The binder covers a largely helical surface on an Rrf2 family transcriptional regulator from Lachnospiraceae, where nonpolar side chains lie among charged ones. All structures and outcomes here are computed predictions, and none comes from an experiment.

Target sequence: MIDSQKSAIGHEKSAIYIMKSTIAQQKYNEPSKANILKVYDVIEKNQIFGTRKIAEILDCSPSTARAVMTKLRDMEVVKAVNGKGKGKYVFID

Starting binder, a 90-residue minibinder: SSARELVEKLKKEFGISLREFYEVFKEIAELIPSDKFRRLVEEYERLEKSGASELELIESLLKLLEFLSKFFPNFSKMVKRFKKVVKENQ

A model of the two together, with the target as the first chain:
């Protein structure tokens, strides 16, 4: 009787479901997420880096490294570092 | 405000225990390519095995949530809810 009406409600309230589904949804959009996580994994707290370091970490072309940096900026997880030349960033804490 | 009350409030807010949070993060560590995240999961395990306080365990879980929210924006609401419970209990 009530079973058809309750199916969606249980899923929205489960923290476990929300956490797992968020990760599963984002996994379809790999490889860019994997690249971003790898860069974050290698770069130390307060380390200043540019696209050359990204290319080194990922063993990728300069154009791929620039695309990764653009994504990091779009996600607002990095900020520009003044006075160190153009294209230098640090992860935001 | 006791750490025990905070644990109960978190369980009431999210419907799961601290241990259940940890188990989900452990599963997530197998799904994402991040040694930093894996080390944070291991920190919770080490704290628990060493008999760390419930407050220390809660802070460890918050670090895990904050890590995820940095790269998975859908976690931002969960971080805010978690922090609100912690802050209101202090």
């Amino acid at each position: 009787m009530i079973d058809s009406q309750k199916s969606a409600i249980g899923h929205e309230k489960s923290a476990i479901y929300i956490m797992k589904s968020t990760i599963a949804q984002q996994k379809y959009n790999e490889p860019s997420k994997a690249n971003i996580l790898k860069v974050y994994d290698v770069i130390e707290k307060n380390q200043i880096f540019g696209t050359r370091k990204i290319a080194e970490i990922l063993d990728c072309s300069p154009s791929t490294a620039r695309a990764v940096m653009t994504k990091l900026r779009d996600m607002e997880v990095v900020k520009a570092v003044n006075g160190k030349g153009k294209g230098k960033y640090v992860f935001i804490d | 405000s006791s750490a025990r009350e905070l644990v109960e409030k978190l369980k009431k807010e999210f419907g799961i225990s601290l241990r259940e949070f940890y188990e989900v993060f452990k599963e997530i560590a197998e799904l994402i390519p991040s040694d930093k995240f894996r080390r944070l999961v291991e920190e919770y395990e080490r704290l628990e095995k060493s008999g760390a306080s419930e407050l220390e365990l809660i802070e460890s879980l918050l670090k895990l949530l904050e890590f995820l929210s940095k790269f998975f924006p859908n976690f931002s609401k969960m971080v805010k809810r978690f922090k609100k419970v912690v802050k209101e209990n202090q």

One helical stretch of the target presents A15, I16, M19, K20 and I23, and another presents K33, I36, L37, Y40 and D41. Each variant is built on and compared with the template, the best design up to that point.

## Variant 1: I16F

With I16F, in the loop after the binder's first helix, the modelled interface deteriorates. The phenylalanine meets target I16 just as the isoleucine does. Binder S34 gains a hydrogen bond to target D41, but binder F21 loses target M19, so the ring may crowd its neighbours without finding a new partner. The template stays.

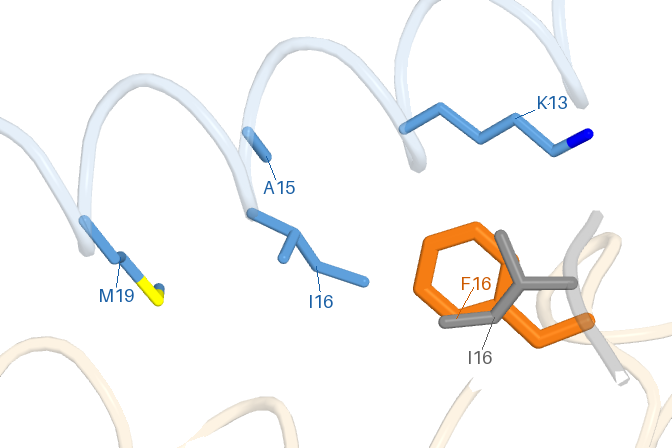
Binder I16F near target K13, A15, I16 and M19, with the old side chain gray, the new one orange and target residues blue. These views use one predicted model apiece and draw its polar contacts as dashes; a bond that most other predictions lack is treated as absent in the text.

## Variant 2: M78D

The modelled interface deteriorates when helix 5 takes M78D. Methionine lies against target A15 and M19, whereas aspartate finds no lasting partner, and binder I16, F21 and L31 also lose contacts. A short, charged side chain probably suits this nonpolar patch poorly. M78 is kept.

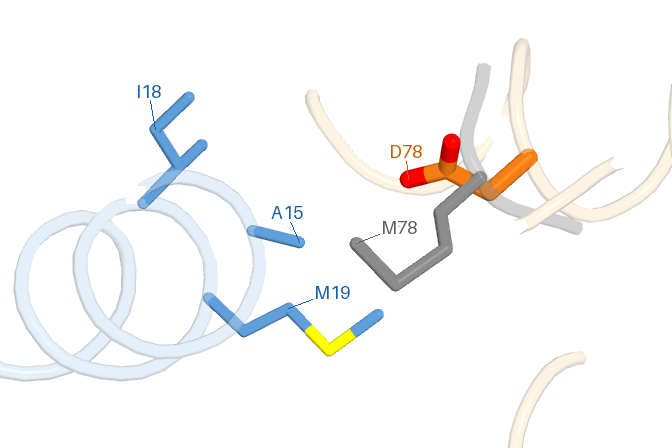
Binder M78D with target A15, I18 and M19.

## Variant 3: L31M and D35K

Together, L31M in helix 2 and D35K in helix 3 improve the modelled interface. Methionine keeps leucine's contact with target I23 and also reaches A24. Lysine preserves the backbone hydrogen bond to target D41 while removing a negative charge from beside that acid. Either could explain the gain, which comes despite binder N74 losing target T22. This becomes the template.

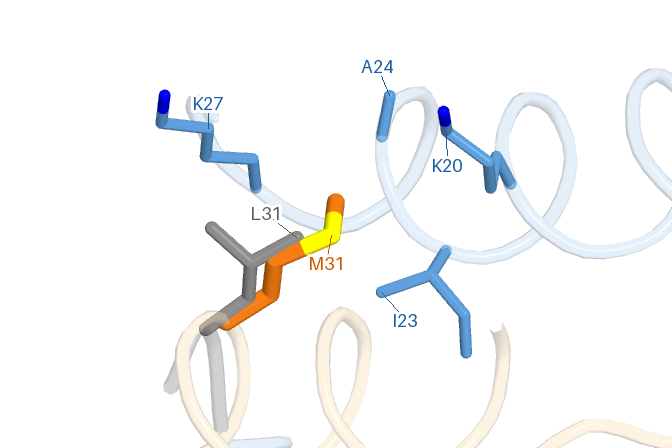
Binder L31M with target K20, I23, A24 and K27.

## Variant 4: K35F, L55E, L64A and K77E

Combining K35F in helix 3, L55E and L64A in helix 4, and K77E in helix 5 leaves the modelled interface essentially unchanged. F35 rests less against target D41 but keeps the backbone hydrogen bond, and the other positions make no lasting target contact before or after. A positive charge at 35 therefore seems dispensable. The template is retained.

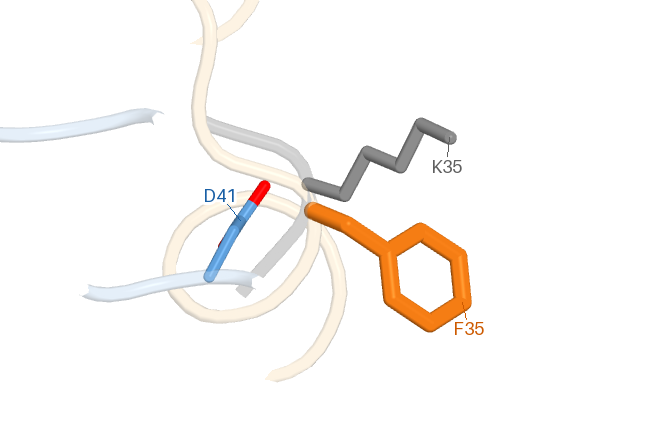
Binder K35F beside target D41.

## Variant 5: I32F and S34M

With I32F at the end of helix 2 and S34M in the following loop, the modelled interface deteriorates sharply. No reliable binding arrangement is predicted. In the template, I32 touches target L37 and S34 hydrogen-bonds to target D41. The ring may be too bulky, and methionine lacks serine's hydroxyl, but their effects cannot be separated. Neither is kept.

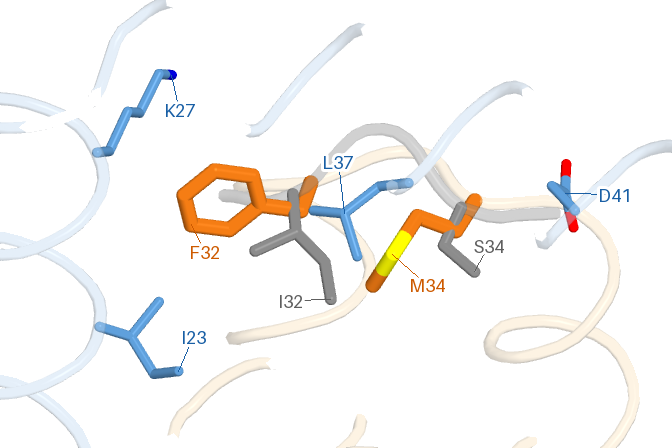
Binder I32F and S34M with target I23, K27, L37 and D41.

## Variant 6: E20S, M31F, K35R and K36Y

A large deterioration of the modelled interface follows E20S and M31F in helix 2 with K35R and K36Y in helix 3. The binder's placement becomes uncertain. The template's K36 hydrogen-bonds to the backbone of target Y40 and I43, a role tyrosine is unlikely to copy. The set also disturbs M31, which meets target I23 and A24, so the cause is open. All are dropped.

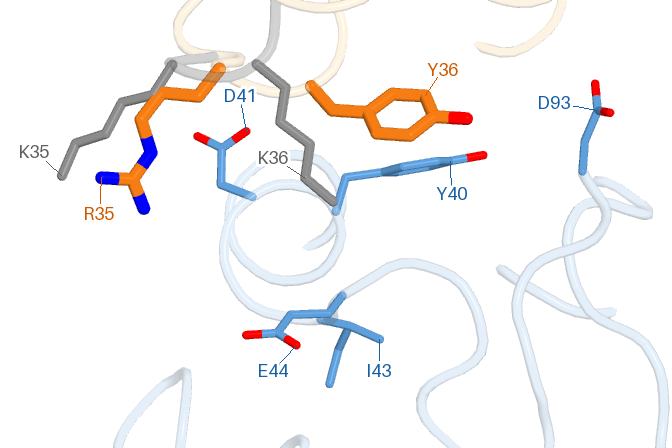
Binder K36Y and K35R with target Y40, D41, I43, E44 and D93.

## Variant 7: I28V, M31L, I32F and M78E

I28V, M31L and I32F in helix 2, plus M78E in helix 5, make the modelled interface deteriorate severely. No dependable complex emerges. The replaced residues cover target A15, M19, I23, A24 and L37. I32F recurs from variant 5, and an acid at 78 echoes variant 2, making both plausible contributors. The template stands.

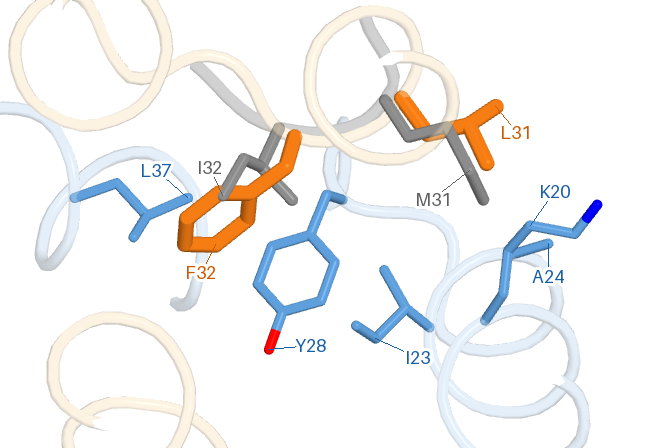
Binder M31L and I32F with target K20, I23, A24, Y28 and L37.

## Variant 8: E20K and K36G

The modelled interface deteriorates greatly with E20K in helix 2 and K36G in helix 3. The binder has no trustworthy placement. Glycine removes the side chain that reaches the backbone of target Y40 and I43, and may loosen its helix. E20 has no lasting target contact, though reversing its charge could still matter. Both are discarded.

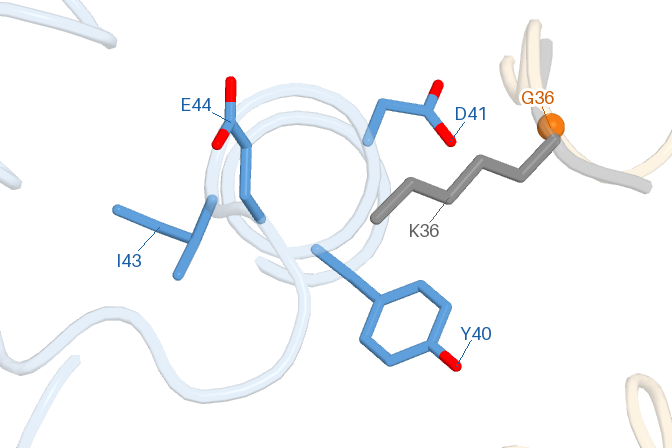
Binder K36G with target Y40, D41, I43 and E44.

## Variant 9: I16F, F21V, M31K and P33A

Under the loop replacements I16F and P33A, with F21V and M31K in helix 2, the modelled interface deteriorates. F16 adds target A15, but V21 only grazes target M19 and A33 loses target L37. K31 leaves target I23 and A24 for Y28, and binder E27 loses its salt bridge to target K20. New contacts with Y28 apparently do not make up for these losses. The template remains.

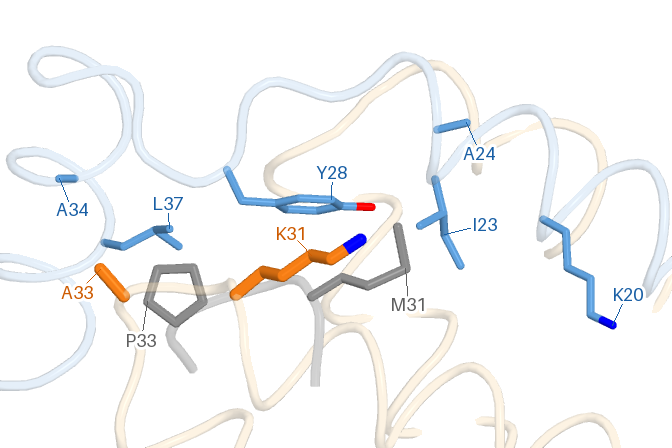
Binder P33A and M31K with target K20, I23, A24, Y28, A34 and L37.

## Variant 10: F21Y and V24Y

Putting F21Y and V24Y into helix 2 makes the modelled interface deteriorate. Position 21 still meets target M19, and position 24 still meets target I16, M19 and K20, so the contacts do not explain the result. Extra bulk or partly buried hydroxyls may carry a cost. Neither tyrosine is adopted.

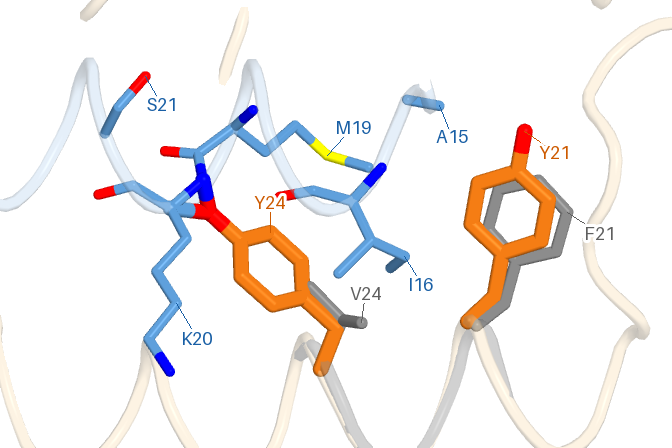
Binder V24Y and F21Y with target A15, I16, M19, K20 and S21.

## Variant 11: E20D and F71Y

With E20D in helix 2 and F71Y in helix 4, the modelled interface deteriorates markedly. The prediction settles on no reliable arrangement. The template's F71 sits against target I36, L37 and Y40, where an added hydroxyl may lack room or a partner. However, every variant so far that alters E20 also loses its placement, so F71Y cannot take all the blame. The template holds.

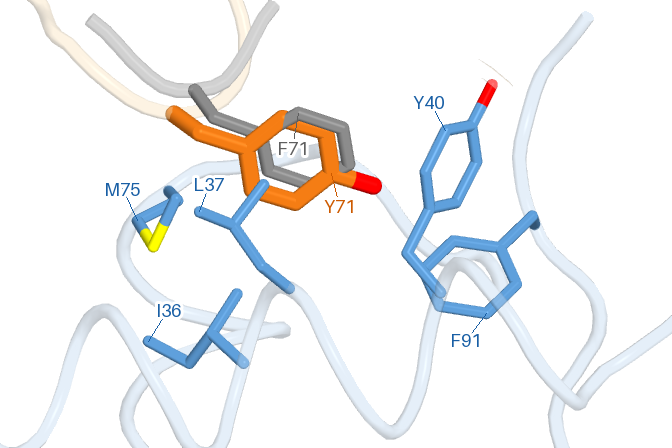
Binder F71Y with target I36, L37, Y40, M75 and F91.

## Variant 12: P73G

P73G, in the loop between helices 4 and 5, improves the modelled interface. Proline makes no lasting target contact, whereas glycine forms a backbone hydrogen bond with target Q26. Binder M31 also gains one with target K27. Glycine has the backbone NH that proline lacks and greater freedom to turn, which probably lets the loop settle closer. This is the new template.

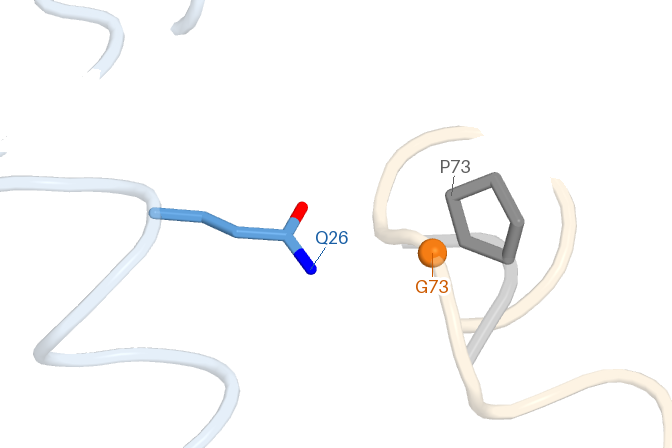
Binder P73G beside target Q26.

## Variant 13: G15S, K35I, F67L and F71Y

The modelled interface deteriorates steeply with G15S in the first loop, K35I in helix 3, and F67L and F71Y in helix 4. The binder cannot be placed with confidence. Leucine removes a ring from target L37 and Y40, while tyrosine adds polarity on the same patch. F71Y again accompanies a large loss, this time with E20 intact, which strengthens the suspicion without isolating it. None is carried forward.

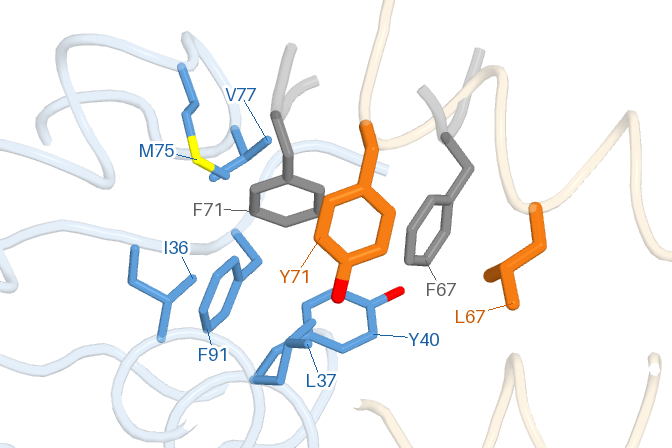
Binder F71Y and F67L with target I36, L37, Y40, M75, V77 and F91.

## Variant 14: E27W, P33S, K35G and K36I

E27W in helix 2, P33S in the next loop, and K35G and K36I in helix 3 bring a large deterioration of the modelled interface. W27 lies against target K20 and I23 but gives up the salt bridge, and S33 loses target A34 and L37. Positions 35 and 36 keep their backbone hydrogen bonds to target D41, yet isoleucine cannot make lysine's bonds to the backbone of target Y40 and I43. Nonpolar contact seems a poor substitute for these polar links. The template is unchanged.

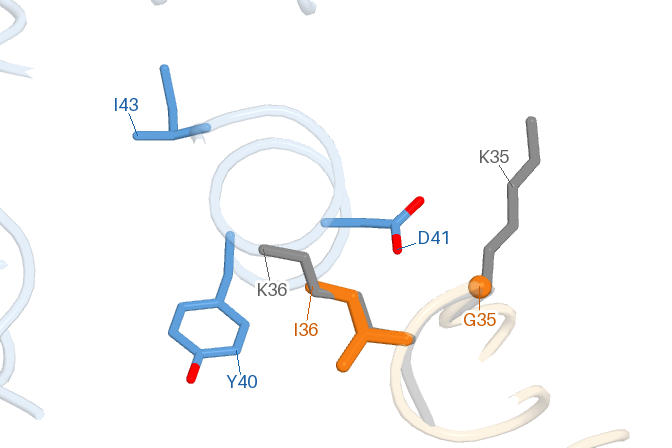
Binder K36I and K35G with target Y40, D41 and I43.

## Variant 15: I16N, F67W, F72Q and M78F

With the loop replacements I16N and F72Q, F67W in helix 4 and M78F in helix 5, the modelled interface deteriorates heavily. N16 trades target I16 for a hydrogen bond to S14, and Q72 trades target I23 and L37 for one to Y28. W67 and F78 keep their predecessors' partners, but the binder shifts, and its V24 and F25 leave target M19. The lost nonpolar cover probably outweighs the new bonds. The set is dropped.

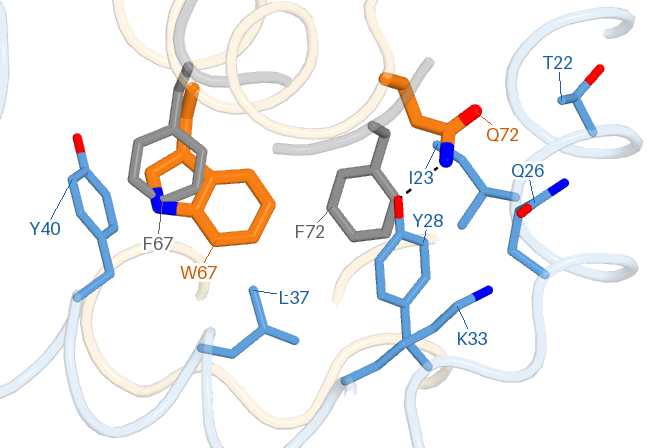
Binder F72Q and F67W with target T22, I23, Q26, Y28, K33, L37 and Y40.

## Variant 16: K11E, P33G, N74G and K77E

The modelled interface improves with K11E in helix 1, the loop replacements P33G and N74G, and K77E in helix 5. G33 gives up target A34 and L37 and only brushes D41, while G74 loses a faint contact with target T22. Neither glutamate engages the target. Elsewhere, binder I16 gains target A15 and binder I28 gains target M19. Freer loops may help helix 2 settle, though no single replacement can be credited. This becomes the template.

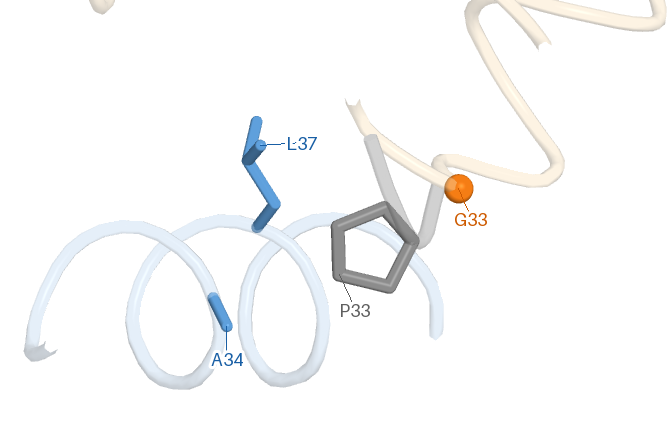
Binder P33G with target A34 and L37.

## Variant 17: E20R, L68R, F71M and F72W

E20R in helix 2, L68R and F71M in helix 4, and F72W in the following loop make the modelled interface deteriorate drastically. No credible arrangement is predicted. The template's F71 reaches target I36, L37, Y40, M75 and V77, and its F72 spans target I23, Q26, K33 and L37. Reshaping both probably spoils this fit, though arginine in place of nonpolar L68 could also unsettle the fold. The template is kept.

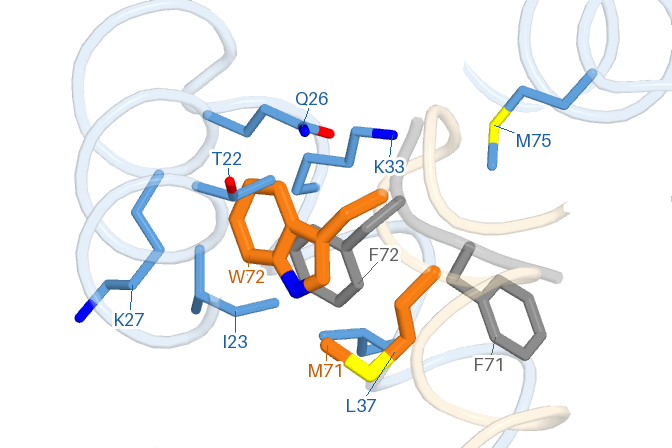
Binder F72W and F71M, laid onto the template's pose, with target T22, I23, Q26, K27, K33, L37 and M75.

## What the target wants

The best design is variant 16, which carries K11E, L31M, P33G, D35K, P73G, N74G and K77E. Its modelled interface is greatly improved over the start and is predicted with confidence.

Final sequence: SSARELVEKLEKEFGISLREFYEVFKEIAEMIGSKKFRRLVEEYERLEKSGASELELIESLLKLLEFLSKFFGGFSEMVKRFKKVVKENQ

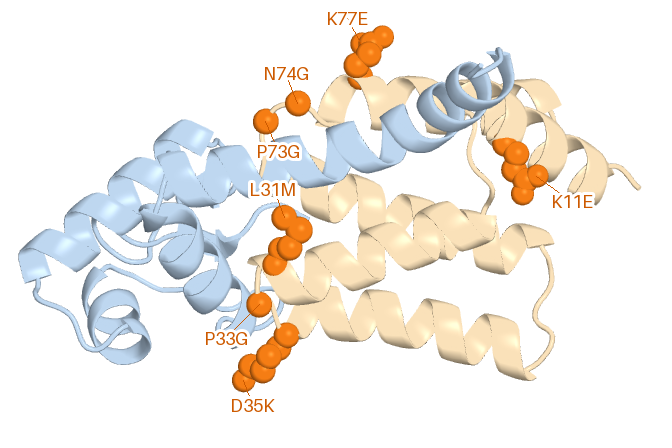
The final complex, with the target pale blue, the binder pale orange and side chains that differ from the start as orange spheres.

The predictions favor nonpolar cover on both target patches. Binder I16, V24, F25, I28, M31, F75 and M78 cover the stretch from target A15 to A24. Binder I32, F67 and F71 cover the patch around target L37 and Y40, and F72 bridges the two.

At the edges, they favor an acid at binder 27 facing target K20, serine at 34 facing target D41, and lysine at 36 reaching the backbone of target Y40 and I43. Position 35 bonds through its backbone and accepts lysine or phenylalanine. Glycine is favored at 73, and at 33 and 74 as part of a combination.

The clearest things to avoid are aspartate at 78 and phenylalanine at 16. Evidence from combined replacements also argues against an acid beside target D41, tyrosines at 21 and 24, phenylalanine at 32, and changes to E20, K36, F67, F71 or F72.